# Side-chain changes in a nanobody against a thioredoxin domain

The target is a thioredoxin domain-containing protein from Streptomyces: MAVTPLTSLSAFEQAIAGGTPAVVGFCATWAGLCRAIGPVFERYSELPEFTETVGFYRVDIDEAAAVARRADVGPVPVFMAFREGTRIAESVAPDPGSLRELIAKVSTMGTP

The starting nanobody, numbered sequentially along its chain, is: QVQLQESGGGLVQAGSSLRLACAATGSFLGSTIPGWYRQAPGKQRGMVAIIFSSGDTFYADSVKGRFTISRDNAKNTVYLQMNSLKPEDTATYYCHAIDFSRPDAHFTDPEYWGQGTQVTVSS

A model of the two together, with the target as the first chain:
Amino acid sequence: MAVTPLTSLSAFEQAIAGGTPAVVGFCATWAGLCRAIGPVFERYSELPEFTETVGFYRVDIDEAAAVARRADVGPVPVFMAFREGTRIAESVAPDPGSLRELIAKVSTMGTP
Amino acid sequence: QVQLQESGGGLVQAGSSLRLACAATGSFLGSTIPGWYRQAPGKQRGMVAIIFSSGDTFYADSVKGRFTISRDNAKNTVYLQMNSLKPEDTATYYCHAIDFSRPDAHFTDPEYWGQGTQVTVSS
Repeated sequence: MAVTPLTSLSAFEQAIAGGTPAVVGFCATWAGLCRAIGPVFERYSELPEFTETVGFYRVDIDEAAAVARRADVGPVPVFMAFREGTRIAESVAPDPGSLRELIAKVSTMGTP
Repeated sequence: QVQLQESGGGLVQAGSSLRLACAATGSFLGSTIPGWYRQAPGKQRGMVAIIFSSGDTFYADSVKGRFTISRDNAKNTVYLQMNSLKPEDTATYYCHAIDFSRPDAHFTDPEYWGQGTQVTVSS
């Protein structure tokens, strides 16, 4: 519900351009690890401590291959954080604790 | 090759408890992320609970607080303790194991699924 799908390069570039950190989850529907961590990412996007400090996005690498290429996506799942168009963090195949840690860390960077 | 076998299903009254077990052949559970999924008639198979290799657990909202997933590596078995059962919990329950040593493995590959065990909760 709080995670916004990105299906085009223009939507992706717009999502990552702002001062509020954007956390983008890159996944594929066939990948078991994506099926495990995806619901966790959705749940974290709904936590009050993150809802106004982090933008939450997802990219299906098969449906939006151009975005996956632009972000230089390798193995999925991978979560990347961006601010002002620049990648500031990355976590490949995280467990729930590591994913929460990445989100929490970047959530402090968007405050003026 | 992995083989998973579920057991512990049955017909119970609302408010009852059941404990499902998923026994695996070999010692593979240490290198996988096991989980329980369920499918009611006419519905898609949905996640119920997952236990990550870190020990972190994750539950569907509909079962949180009532169900507990656990693993016993010595017995190569994953459990689902189901308390305060409701008629809406009626489904076939499937054990699944994600092999994180094989990132190209597909979620639907049948070798990573058990055959299912029926749970029926009467009101």

Every structure and binding effect described here is a computational prediction, not a measurement.

Trial 1. In the variant changing phenylalanine 52 to tryptophan and aspartate 109 to glutamate, predicted binding is stronger than in the starting design. The larger ring in CDR2 keeps the target's Ala36, Ile37, Val40 and Pro96 and adds Asp95, plausibly covering this mostly nonpolar patch more fully. In CDR3, Glu109 reaches target Leu33 and Glu111 gains a salt bridge to target Arg35, although contacts with target Trp30 are lost. Both changes enter the parent, the best design so far.

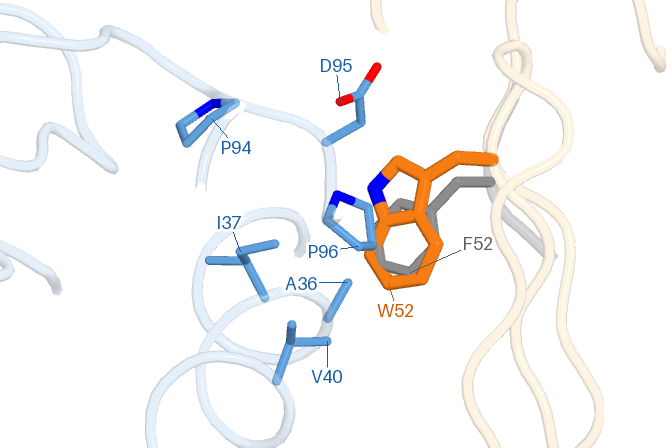
Phenylalanine 52 to tryptophan beside target Ala36, Ile37, Val40, Asp95 and Pro96, with the old side chain gray, the new one orange and target residues blue. These views use one predicted model apiece and draw its polar contacts as dashes; some don't hold up in repeat predictions, and the text doesn't count them.

Trial 2. Carrying serine 54 to arginine and glutamate 109 to phenylalanine, the binder forms a weaker predicted interaction than the parent. Arg54 replaces a hydrogen bond to target Asp95 with a salt bridge and also bonds to target Ser98, while Phe109 still touches target Leu33. These apparent gains leave the decline unexplained.

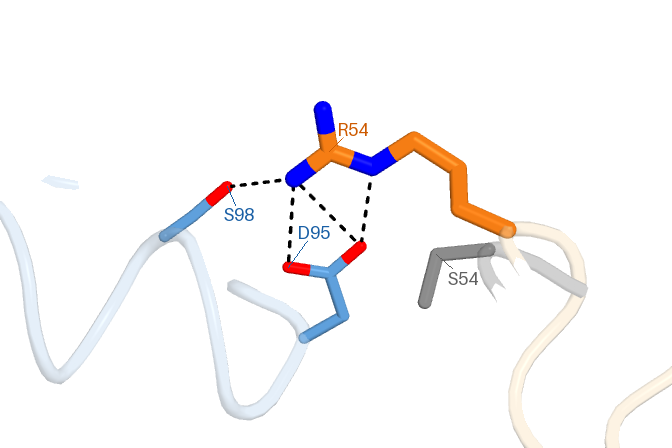
Serine 54 to arginine, with target Asp95 and Ser98.

Trial 3. Changing tyrosine 59 to aspartate and glutamate 109 to aspartate gives a looser predicted binder. Position 59 loses its backbone hydrogen bond to target Arg43, and the shorter Asp109 no longer reaches target Leu33. The binder shifts, finding some new packing but giving up hydrogen bonds to target Asp95 and Gly97.

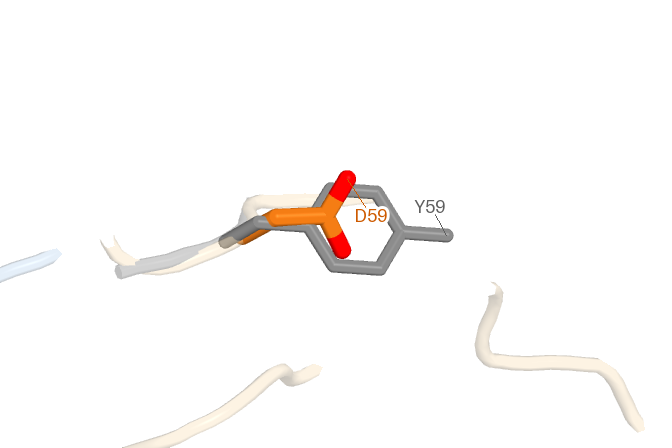
Tyrosine 59 to aspartate, with the parent laid onto the new pose and no target residue near enough to draw.

Trial 4. Together, phenylalanine 28 to serine and phenylalanine 58 to aspartate sharply weaken predicted affinity, and the variant cannot be placed reliably on the target. Phe28 has no lasting contact in the parent, whereas Phe58 lies against target Pro39, Val40 and Arg43. Replacing that ring with a small, charged group is the likelier cause.

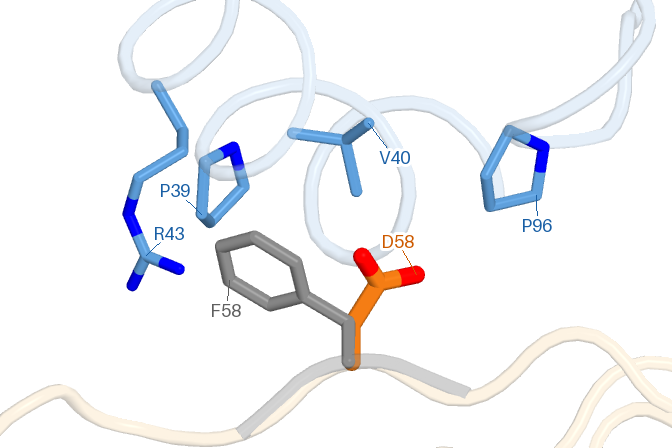
Phenylalanine 58 to aspartate, laid onto the parent's pose, with target Pro39, Val40, Arg43 and Pro96.

Trial 5. Following proline 34 to leucine and phenylalanine 107 to leucine, the target is expected to be bound better. Position 34, in CDR1, has no persistent contact before or after, and position 107 merely stops grazing target Trp30. The contacts do not account for the gain. Both leucines join the parent.

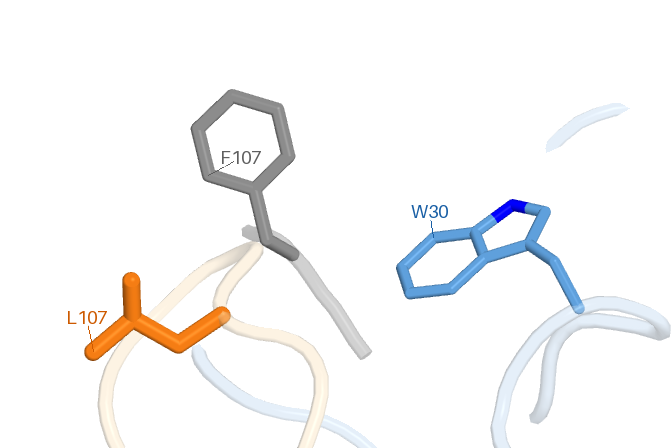
Phenylalanine 107 to leucine, with target Trp30.

Trial 6. Serine 53 to proline with arginine 102 to phenylalanine is roughly neutral for predicted binding. Position 53 stays out of contact, while Phe102 newly rests on target Val92 and Ala93. The added nonpolar contact brings no net benefit in this pairing, and the parent stands.

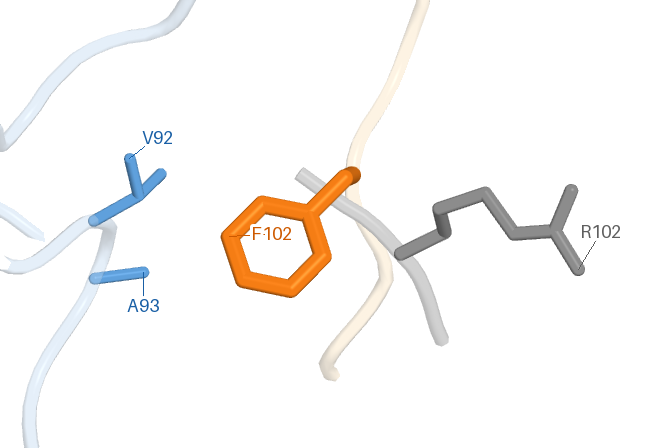
Arginine 102 to phenylalanine, with target Val92 and Ala93.

Trial 7. In the alanine 105 to glycine variant, modelled binding is stronger than in the parent. Position 105 loses its contact with target Gly74, but nearby Leu107 now meets target Leu33 and Pro75, and Glu109 reaches target Ala31. Glycine's flexibility may let CDR3 settle more closely. The change is carried forward.

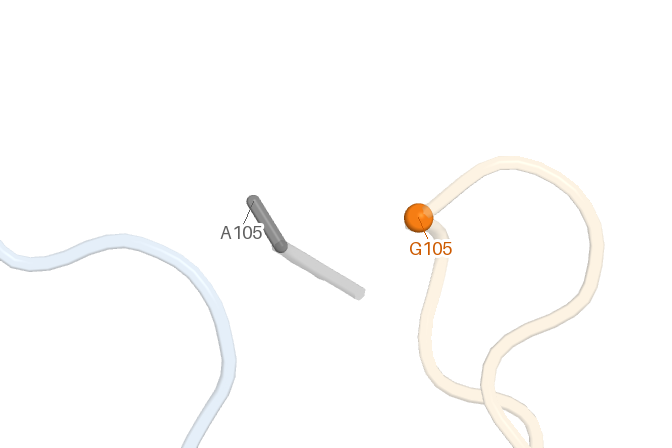
Alanine 105 to glycine, with the parent laid onto the new pose and no target residue near enough to draw.

Trial 8. Carrying leucine 107 to valine, the binder about matches the parent in predicted affinity. The shorter side chain keeps target Pro75 but leaves target Leu33, and the binder's Ile33 loses target Ala36. Those two contacts appear dispensable. The parent keeps leucine.

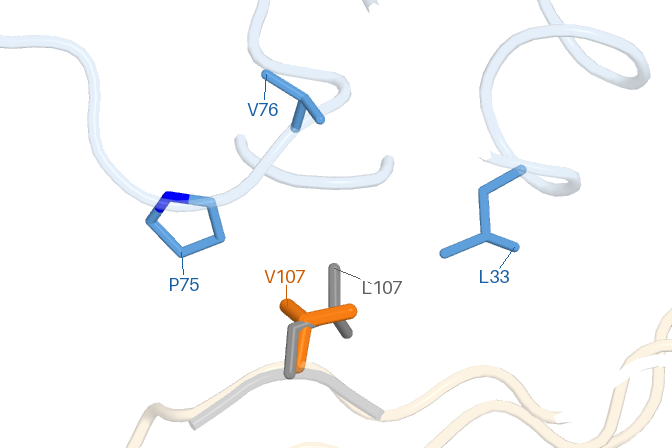
Leucine 107 to valine, with target Leu33, Pro75 and Val76.

Trial 9. Changing aspartate 56 to serine and leucine 107 to tyrosine yields a looser computed binder. Ser56 removes a like charge near target Asp95 but forfeits the hydrogen bond to the backbone of target Gly97, which may matter more. Tyr107 keeps target Pro75 and loses Leu33, so either change could contribute.

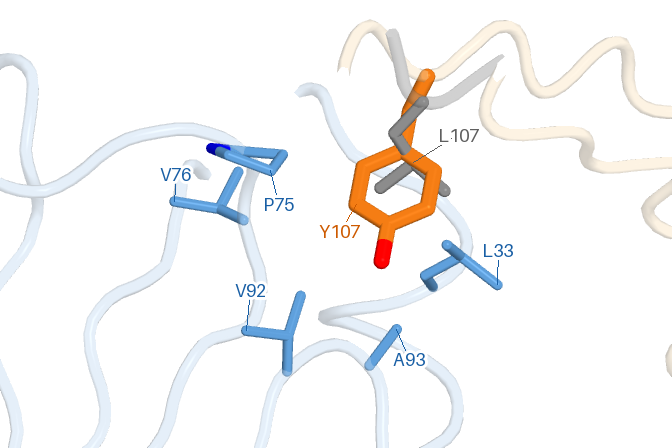
Leucine 107 to tyrosine, with target Leu33, Pro75, Val76, Val92 and Ala93.

Trial 10. Phenylalanine 58 to isoleucine with isoleucine 98 to tryptophan greatly weakens predicted affinity. Ile58 retains target Val40 but loses Pro39 and Arg43, suggesting that nonpolar character cannot replace a broad ring. Trp98, in CDR3, keeps target Gly32 but trades Leu33 for Ala36 and may be too bulky for this helix surface.

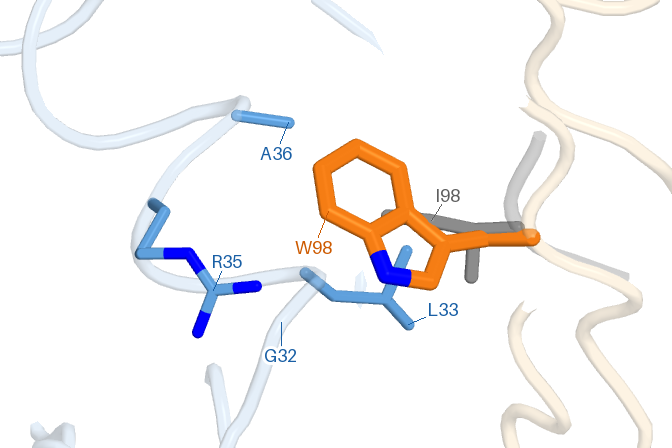
Isoleucine 98 to tryptophan, with target Gly32, Leu33, Arg35 and Ala36.

Trial 11. Following serine 54 to arginine and leucine 107 to tyrosine, the target is predicted to be bound less well. This time Arg54 only brushes target Asp95, so its salt bridge is not dependable. Tyr107 again keeps target Pro75 without Leu33, and Glu109 loses target Ala31. Each change has now appeared in two weaker variants, though never alone.

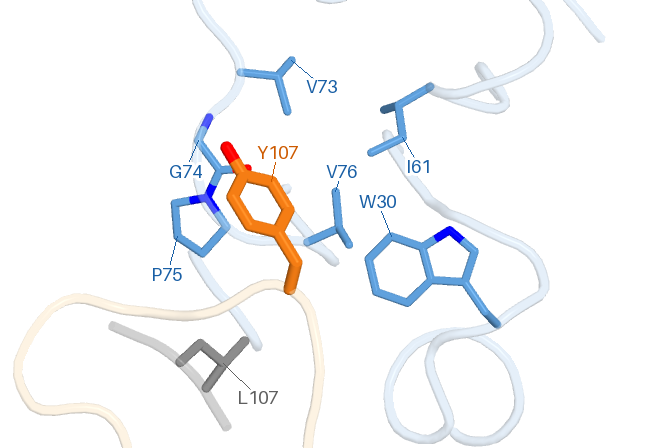
Leucine 107 to tyrosine, with the parent laid onto the new pose, near target Trp30, Gly74, Pro75 and Val76.

Trial 12. Isoleucine 33 to methionine with arginine 102 to tryptophan is unfavorable for predicted binding. Met33 preserves the contacts with target Leu33 and Ala36, and Trp102 sits against target Val92, which arginine only skims. Trp52, however, loses target Ile37 and Val40, so the cost may be indirect.

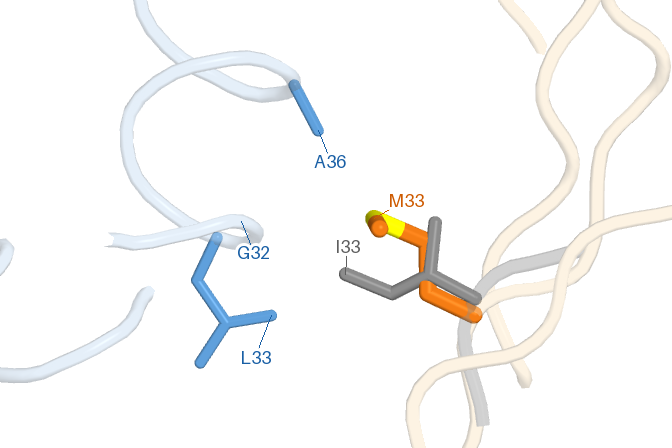
Isoleucine 33 to methionine, with target Gly32, Leu33 and Ala36.

Trial 13. In the variant changing aspartate 56 to histidine and isoleucine 98 to phenylalanine, computed binding is far weaker. His56 touches target Pro96 and Gly97 but lacks the backbone hydrogen bond, while Phe98 keeps target Gly32 and Leu33. The missing bond and a poorly fitting ring at 98 are both plausible causes.

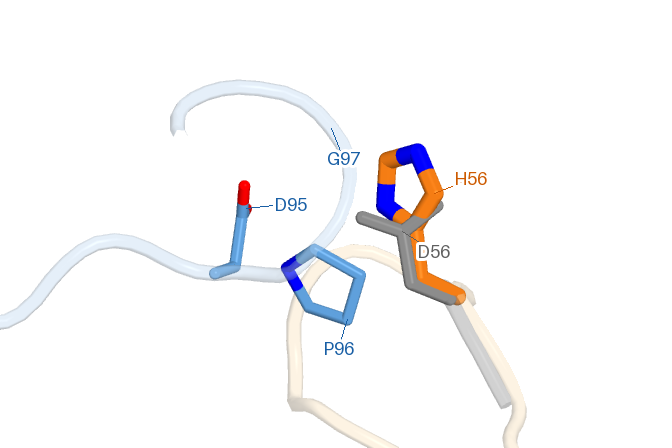
Aspartate 56 to histidine, with target Asp95, Pro96 and Gly97.

Trial 14. Carrying isoleucine 33 to valine and glutamate 109 to glutamine, the binder forms a stronger predicted interaction. Val33 only lightly touches target Leu33 and Ala36. Gln109 keeps glutamate's hydrogen bonds to the backbone of target Gly32 and Leu33 and adds one to that of Val76. An amide can donate as well as accept hydrogen bonds, which probably suits this site. Both changes enter the parent.

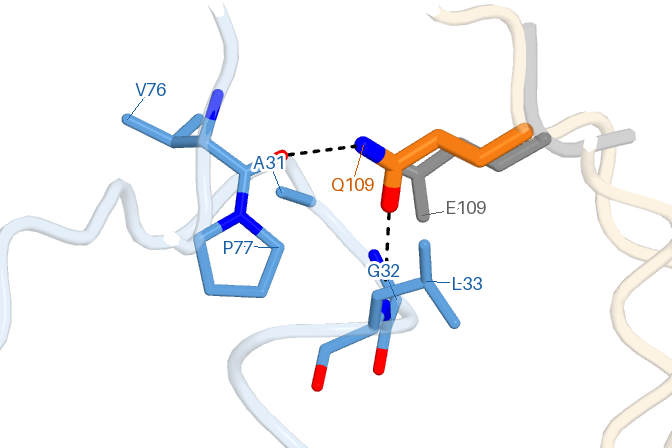
Glutamate 109 to glutamine, with target Ala31, Gly32, Leu33, Val76 and Pro77.

Trial 15. Changing leucine 107 to phenylalanine and glutamine 109 to glutamate gives a looser predicted binder. Phe107 extends from target Pro75 to Leu33 and Ala93, while Phe100 loses Ala93. Glu109 drops the bonds to target Gly32 and Val76, consistent with a preference for the amide.

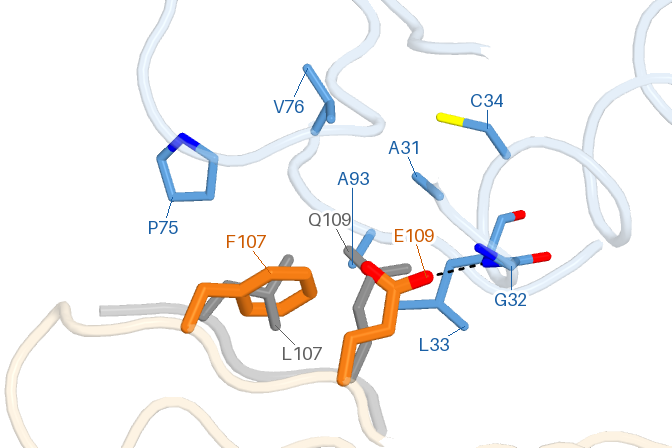
Glutamine 109 to glutamate and leucine 107 to phenylalanine, with target Gly32, Leu33, Pro75, Val76 and Ala93.

Trial 16. Phenylalanine 100 to tyrosine with leucine 107 to phenylalanine leaves predicted affinity about as it is. Tyr100 keeps target Leu33 and Ala93, and Phe107 makes the same wider contacts as before. This points to Glu109 as the liability in trial 15, unless Tyr100 compensates here. The parent stands.

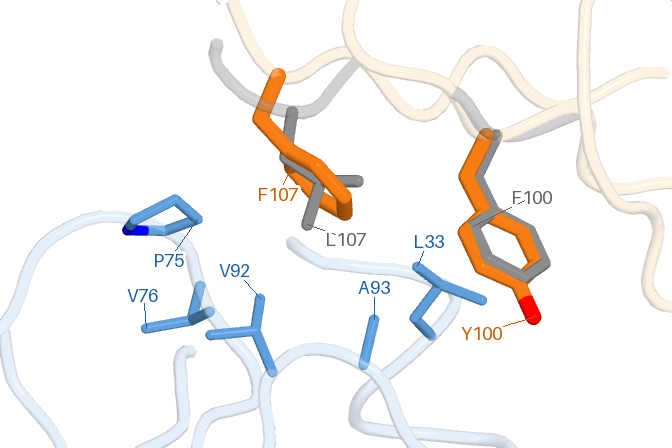
Leucine 107 to phenylalanine and phenylalanine 100 to tyrosine, with target Leu33, Pro75, Val92 and Ala93.

The best design comes from trial 14 and carries Val33, Leu34, Trp52, Gly105, Leu107 and Gln109. It has a confidently modelled interface and is predicted to bind far better than the start: QVQLQESGGGLVQAGSSLRLACAATGSFLGSTVLGWYRQAPGKQRGMVAIIWSSGDTFYADSVKGRFTISRDNAKNTVYLQMNSLKPEDTATYYCHAIDFSRPDGHLTQPEYWGQGTQVTVSS

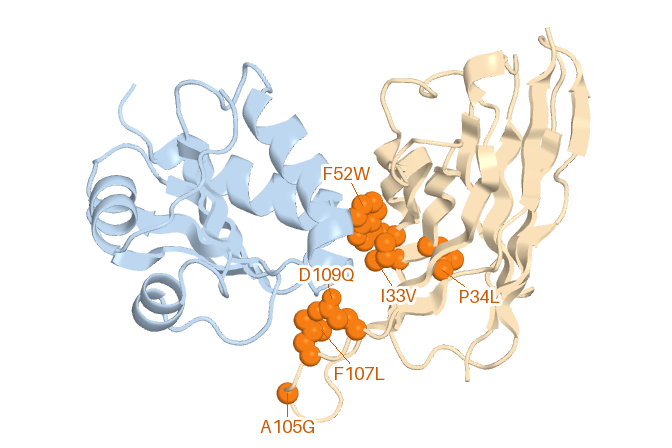
The final complex, with the target pale blue, the binder pale orange and side chains that differ from the start as orange spheres.

The predictions favor two aromatic anchors in CDR2: Trp52 across the target's Ala36, Ile37, Val40 and Pro96, and Phe58 against its Pro39, Val40 and Arg43. Asp56 bonds to the backbone of target Gly97, apparently worth the nearby like charge. The binder's Asp61 and Glu111 form salt bridges with target Arg43 and Arg35, respectively.

In CDR3, they favor isoleucine at 98 and phenylalanine or tyrosine at 100 around target Leu33, glycine at 105, a nonpolar residue at 107 against target Pro75, and glutamine at 109 to engage the target's backbone. They lean against replacing Asp56 or Phe58, and against rings at 98, arginine at 54 and tyrosine at 107, although each of these is tested only alongside another change.